Design review of a minibinder against carbonyl reductase

The target is carbonyl reductase (NADPH) from Hydroidolina.

Target sequence: MSPRVFVVTGSNKGIGKSIVKLLLQDKEEKIVYLTSRNIELGLKAVEELAALDLHAEYHQLDITDQNSINSLRDHLLSKHNGLDVLVNNAAIAYKEASNAPFSEQAEVTINANFFGTIQVCDTLFPILKPNARVVHVSSMVSEYAFNKLSDDRKQQFKNSNLTINGLKELLLLFVEHAKSDTLVENGWPKTAYGMSKIGVSILTQLQQREFDKNPELNIIVNSCCPGLVNTDMTGGKYDNMLTPDEGADTPTFLALLPVGDNSMPKGCFYKLRKPVPYPPSS

Starting binder, 63 residues: MTKQEKIDEAIAKLESIKAEFAKKLDELDEDKNPKIVRVGAGSIDQYQTQIDIISDAIEELRK

Nothing here comes from experiment: all structures and effects on binding are computational predictions.

Trial 1 makes the replacement L28I, at the end of the binder's first helix, and predicted binding is unchanged. Leu28 hydrogen bonds to target Lys13 through its backbone, and Ile28 does the same, as is reasonable for a bond that does not involve the side chain. The starting design remains the incumbent.

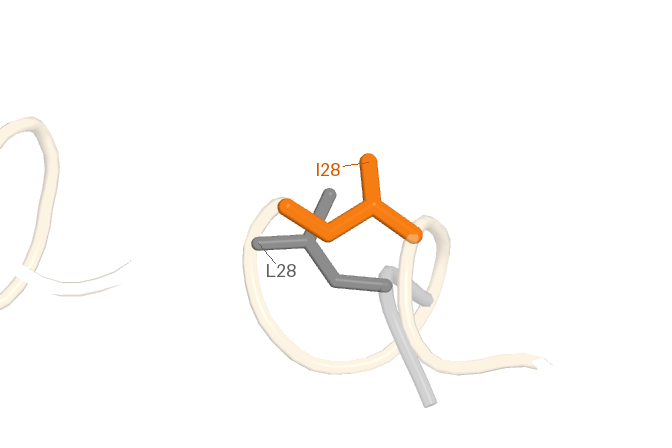
L28I, with no target residue near enough to draw; close-ups show the old side chain in gray, the new one in orange and target residues in blue. Only one of the repeated predictions is pictured each time, with dashes for its possible hydrogen bonds; the discussion ignores those that don't recur across predictions.

Trial 2 combines L28V with I36K, in the binder's strand, and scores below the incumbent. Val28 loses the backbone bond to target Lys13. Ile36 rests against target Ile92 and Tyr94, whereas Lys36 keeps only Tyr94. A flexible, charged side chain probably covers this hydrophobic patch less well, but either replacement could be responsible. Neither is kept.

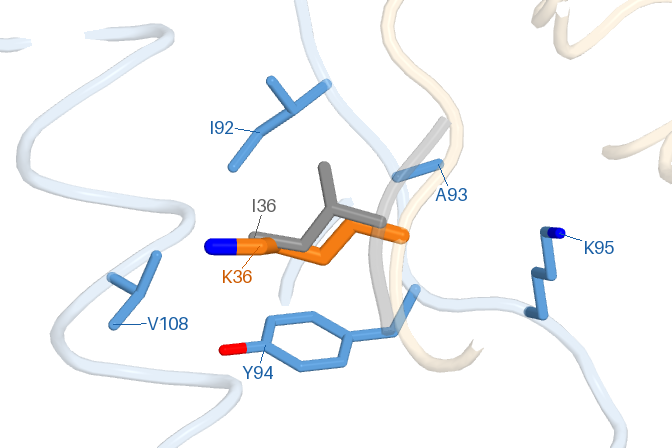
I36K beside target Ile92, Tyr94 and Lys95.

Trial 3 introduces V37L in the strand and I44H, Q46M and Y47D in the second helix. Predicted binding is reduced. In the incumbent, Val37 pairs its backbone with target Ala93, Ile44 nestles among target Ala91, Ile92, Ala93 and Tyr193, and Gln46 and Tyr47 both lean on target Met241. The variant cannot be placed reliably, so its contacts are unknown. Polar histidine and charged aspartate may be poor matches for these largely nonpolar surfaces.

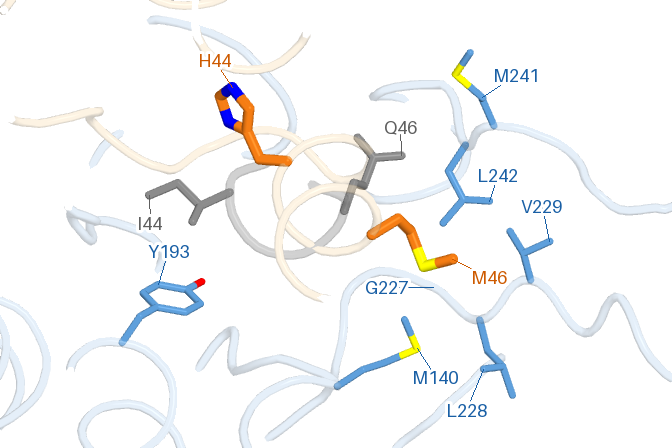
Q46M and I44H among target residues including Tyr193, Met241 and Leu242.

Trial 4 pairs A41W with G42M, at the start of the second helix, and scores far below the incumbent. Both original residues hydrogen bond to target Asn89 through their backbones, and Ala41 also touches target Val137. No dependable bound arrangement emerges for the variant. Where the main chain comes this close to the target, there is probably little room for large side chains.

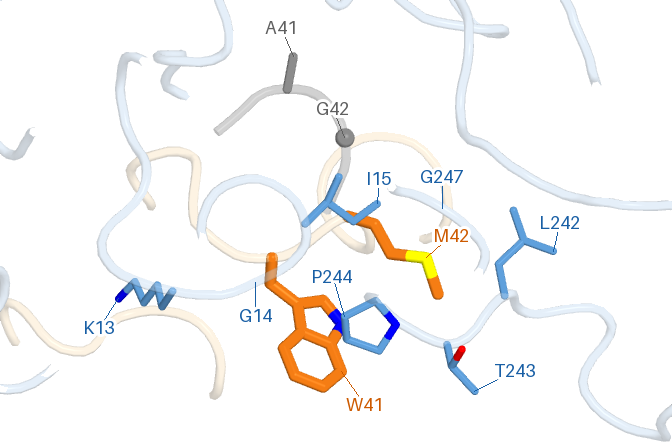
G42M and A41W laid onto the earlier design's pose, near target Lys13, Gly14, Ile15 and Leu242.

Trial 5, G40T with I44M, is predicted to be strongly deleterious. Gly40, at the end of the strand, just grazes target Asn89, Ala90 and Ala91. Threonine adds a branched side chain there, while methionine changes the shape that meets target Ile92 and Tyr193. The variant's position on the target is uncertain, and the two effects cannot be separated.

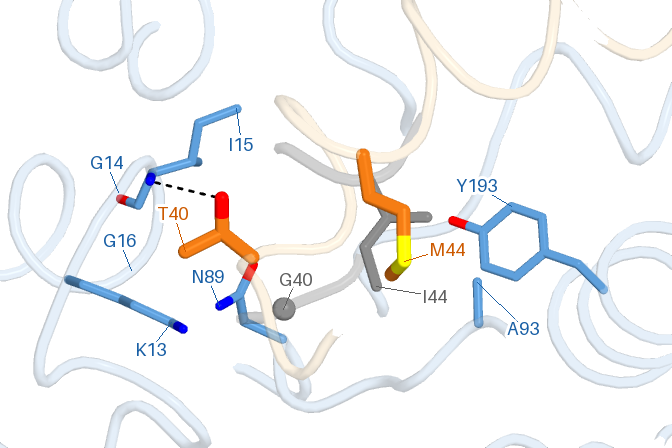
G40T and I44M with target Asn89, Ala93 and Tyr193.

Trial 6 makes G40L alone, and predicted binding is greatly reduced. Again the complex has no reliable structure, but here a single replacement accounts for it. The faint contact of Gly40 with target Asn89 through Ala91 probably reflects a tight passage that suits a residue without a side chain.

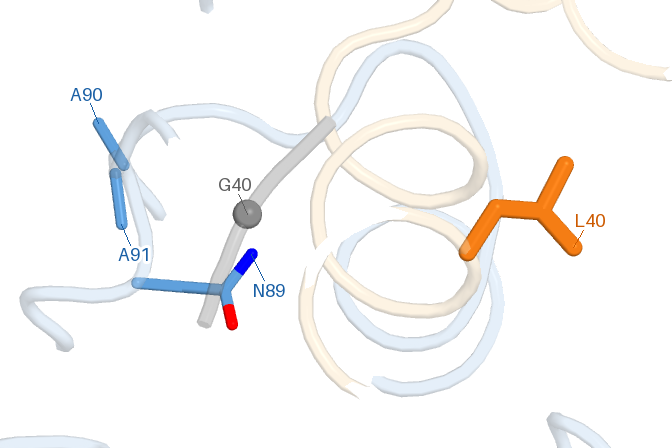
G40L laid onto the earlier design's pose, beside target Asn89, Ala90 and Ala91.

Trial 7 tests G42Q, which is predicted to impair binding severely. Gly42 makes a backbone hydrogen bond to target Asn89, and with glutamine the binder has no well-defined placement. Both polar glutamine and the nonpolar methionine of trial 4 accompany large losses, suggesting that size matters more than polarity here.

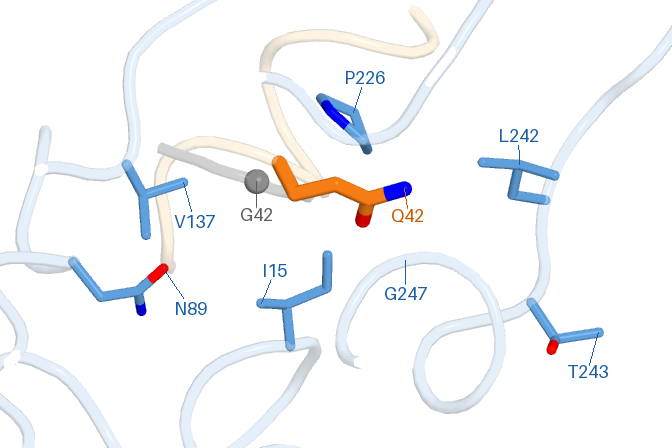
G42Q surrounded by target Ile15, Asn89, Val137 and Pro226.

Trial 8 combines A41L and Q50E, both in the second helix, and scores far below the incumbent. Ala41 sits against target Asn89 and Val137, and Gln50 against target Leu228; the new contacts cannot be assigned with confidence. Crowding at position 41 would agree with trial 4, although the added charge at position 50 may contribute.

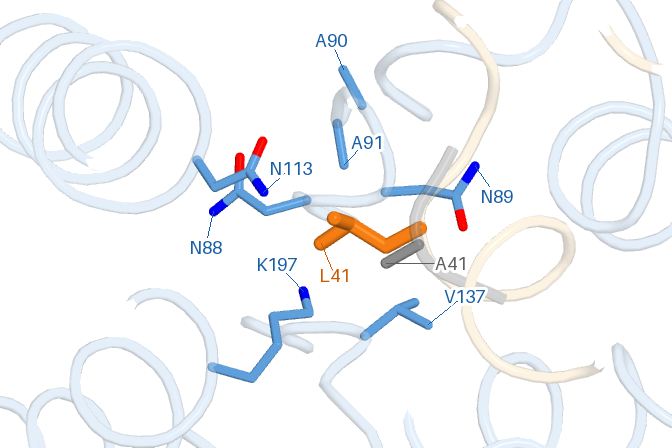
A41L near target Asn89, Val137 and Lys197.

Trial 9 makes R38Q in the strand and S43L in the second helix, and predicted binding is reduced. Binder Arg38 lies close to the like charge of target Arg37, and Gln38 replaces that pairing with a hydrogen bond while still touching target Ile92. Leu43, however, trades serine's hydrogen bond to the backbone of target Ile15 for simple packing, and binder Gly42 loses its bond to target Asn89. These losses at the start of the helix may outweigh the gains, which include a bond from binder Asp52 to target Thr191. The effect of R38Q alone is unknown.

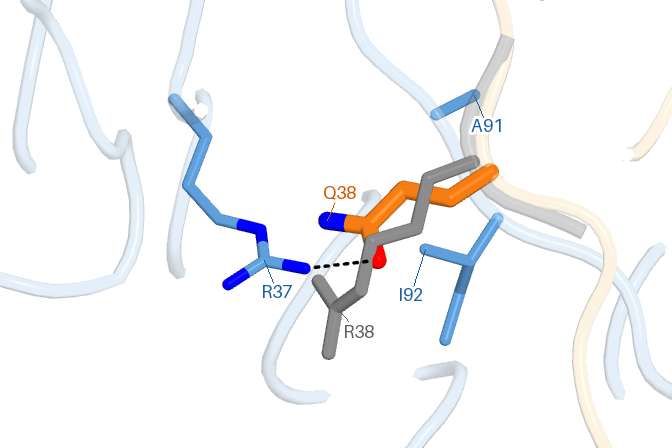
R38Q next to target Arg37, Ala91 and Ile92.

Trial 10 makes Q46I, in the second helix, and predicted binding is improved. Gln46 touches target Met241 and hydrogen bonds to the backbone of target Leu242. Ile46 gives up that bond but fits against target Ile15, Leu228 and Met241, and farther along the helix binder Ile53 and Ile54 now reach target Met233. These hydrophobic surroundings appear to suit isoleucine better than an amide. The variant becomes the incumbent.

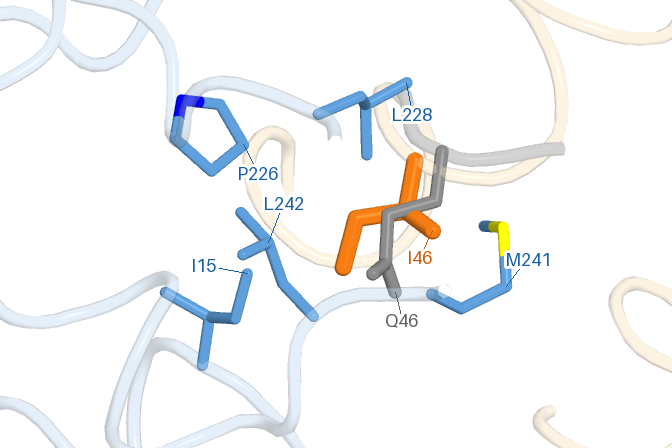
Q46I among target Ile15, Leu228, Met241 and Leu242.

Trial 11 pairs S43L with D45I in the same helix and is predicted to be strongly deleterious. Ser43 bonds to the backbone of target Ile15, and Asp45 to target Ser139 and the backbone of Met140. Neither new side chain can form hydrogen bonds, and the variant finds no convincing bound position. Because S43L still allowed a defined complex in trial 9, suspicion falls on D45I or on the combination.

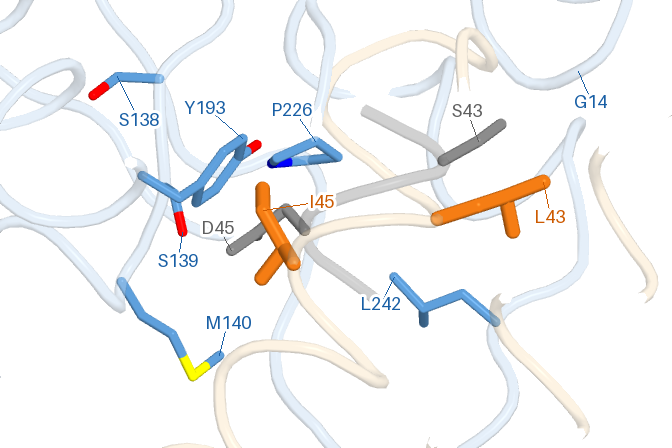
D45I and S43L with target Gly14, Ser139, Met140 and Pro226.

Trial 12 combines D29N, in the loop after the first helix, with D45S, and scores above the incumbent. Asn29 loses aspartate's salt bridge to target Lys95 and now only brushes it. Ser45 drops the bond to target Met140 but retains the hydrogen bond to Ser139 and the packing against Ser139 and Pro226, while binder Ala41 engages target Asn89 more fully. A smaller, neutral residue at position 45 may let the helix seat better, though neither replacement is tested alone. Both are carried forward.

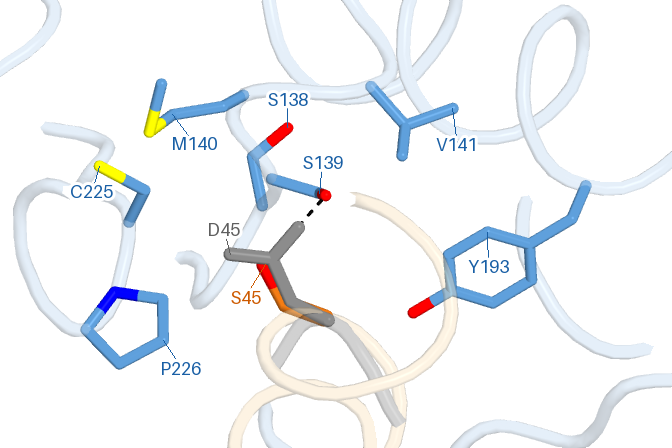
D45S beside target Ser139, Met140 and Pro226.

Trial 13 introduces E30D in the loop, V39A in the strand, and S43D and T49Y in the second helix. Together they are predicted to improve binding. Asp30 keeps glutamate's contact with target Leu41 and adds a hydrogen bond to target Asn12 and a salt bridge to Lys13. Val39 only skims target Lys13 and Ala91, whereas Ala39 pairs its backbone with Ala91, perhaps because the smaller side chain allows a closer approach.

Asp43 preserves the bond to the backbone of target Ile15 and also rests on Gly14 and Ile15; a carboxylate is a good partner for backbone amides. Thr49 touches only target Met140 in the incumbent, while the ring of Tyr49 spans Met140, Val141 and Tyr144. Binder Ile46 loses contact with target Ile15 and Pro226. The credit cannot be divided, and all four replacements enter the incumbent.

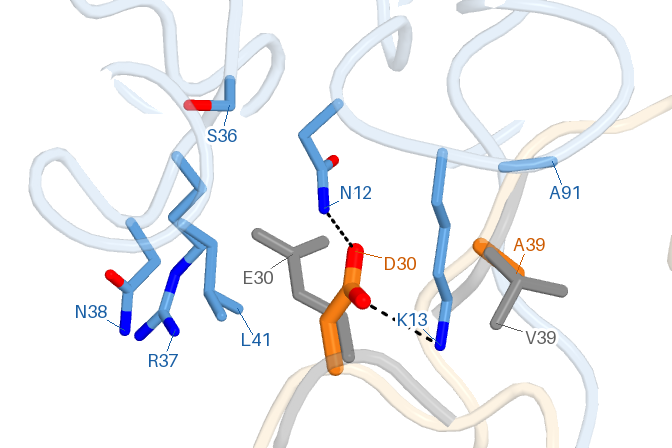
E30D and V39A near target Asn12, Lys13, Leu41 and Ala91.

Trial 14 tests D56L, late in the second helix, and predicted binding is reduced. Asp56 hydrogen bonds to target Tyr144 and forms a salt bridge with target Lys148. Leucine still touches Tyr144 but can make neither polar interaction, and binder Tyr49 and Ile53 lose their contacts with that ring. The aspartate may therefore also help hold Tyr144 against its neighbors in the helix, and it stays.

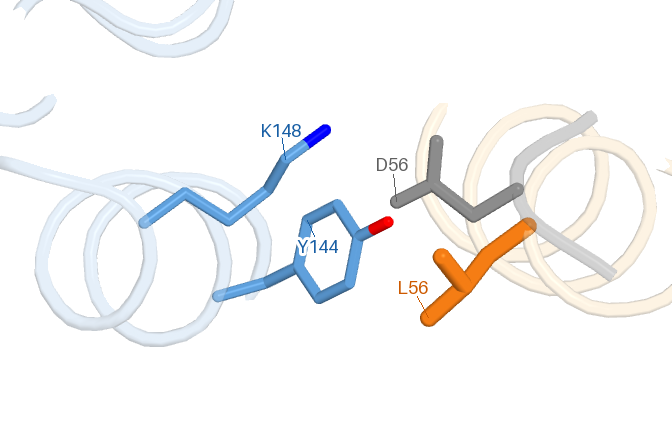
D56L facing target Tyr144 and Lys148.

Trial 15, I36K with the reversion Y49T, scores below the incumbent. As in trial 2, Lys36 keeps target Tyr94 and loses Ile92. Thr49 hardly reaches the surface that tyrosine covers at target Met140 and Val141, and misses Tyr144. Binder Asp52 takes over from Gln48 at target Val141, and binder Gln50 leaves target Thr231. Thinner packing at both replaced positions is a plausible cause.

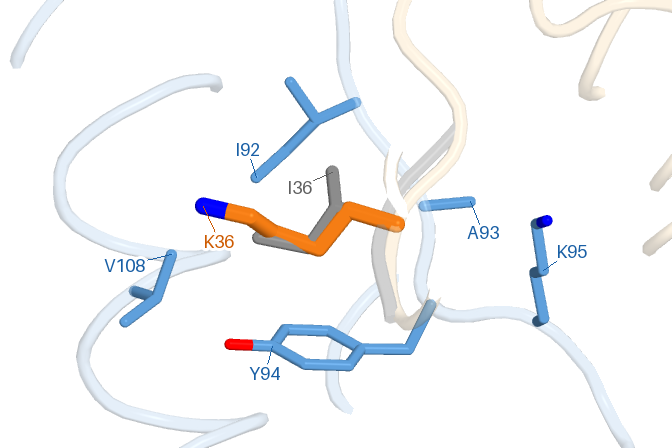
I36K with target Ile92, Tyr94 and Val108.

Trial 16 makes I17T and K18D in the first helix and I44A and Y49F in the second, and predicted binding is greatly reduced. Thr17 loses isoleucine's contact with target Tyr238, which binder Phe21 also leaves. Asp18 exchanges lysine's salt bridge with target Glu96 for hydrogen bonds to the backbone of Glu96 and Ala97, bringing like charges together. Ala44 retains target Tyr193 but no longer reaches Ala91, Ile92 or Ala93. Phe49 covers the same residues as tyrosine, so the other three replacements are likelier causes, though none is isolated.

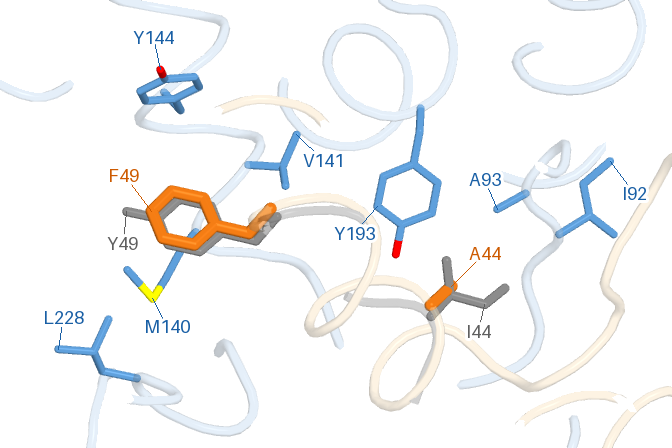
Y49F and I44A among target Ile92, Met140, Val141, Tyr144 and Tyr193.

Trial 17 combines I17L, A39G, A41I and D43L and scores far below the incumbent. The original residues meet target Tyr238, Ala91, Asn89 and Ile15, respectively, but the variant's placement is too uncertain to show which contacts survive. The result agrees with the earlier losses in variants that enlarge Ala41 or put leucine at position 43, without clearing the other two replacements.

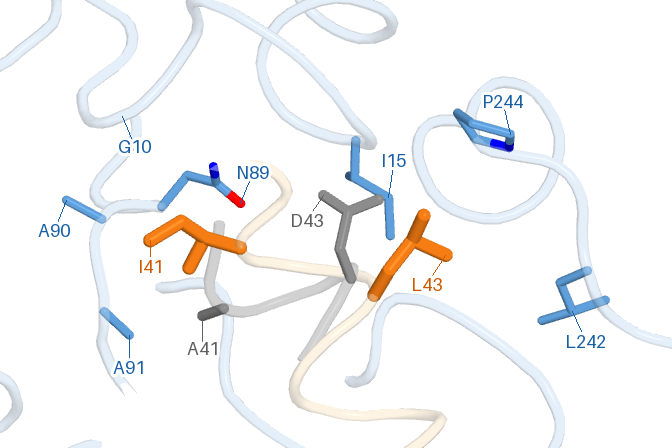
A41I and D43L near target Gly10, Ile15, Asn89 and Ala91.

The best design is the incumbent from trial 13, carrying D29N, E30D, V39A, S43D, D45S, Q46I and T49Y. It scores far above the starting design, and its interface is predicted with confidence.

Final sequence: MTKQEKIDEAIAKLESIKAEFAKKLDELNDDKNPKIVRAGAGDISIYQYQIDIISDAIEELRK

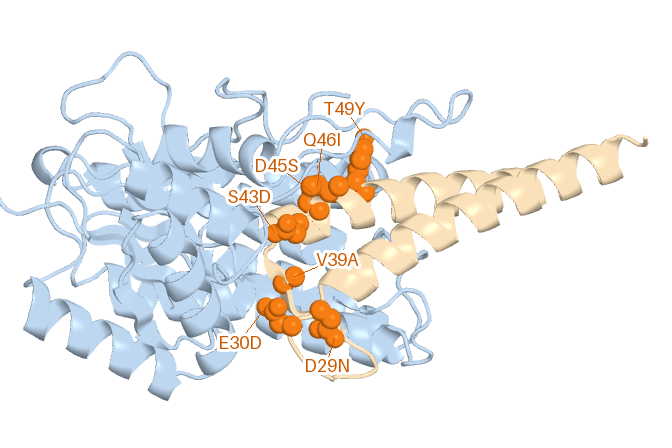
The whole final complex, with the target in pale blue, the binder in pale orange and side chains that differ from the start as orange spheres.

The predictions favor a binder that stays small where its strand turns into the second helix. Binder Val37 and Ala39 pair their backbones with target Ala93 and Ala91, and Gly40, Ala41 and Gly42 bring the main chain up to target Asn89. Just beyond, the favored residues are short and able to hydrogen bond: Asp43 at the backbone of target Ile15 and Ser45 at target Ser139.

Around this center, the predictions favor hydrophobic or aromatic side chains: binder Ile36 on target Ile92 and Tyr94, Ile44 between target Ile92 and Tyr193, Ile46 by target Met241 and Leu242, and a ring at position 49 across target Met140, Val141 and Tyr144. The first helix adds Ile17 and Phe21 against target Tyr238. The best design also matches charges, with binder Asp56 at target Lys148, Asp30 at target Lys13 and Lys18 at target Glu96. Single replacements support Gly40, Gly42, Ile46 and Asp56; the other preferences are inferred from combinations and modelled contacts. The changes to avoid, on these predictions, are added bulk at positions 40 to 42, hydrophobic side chains at 43, 45 and 56, and loss of nonpolar packing at 36, 44 and 49.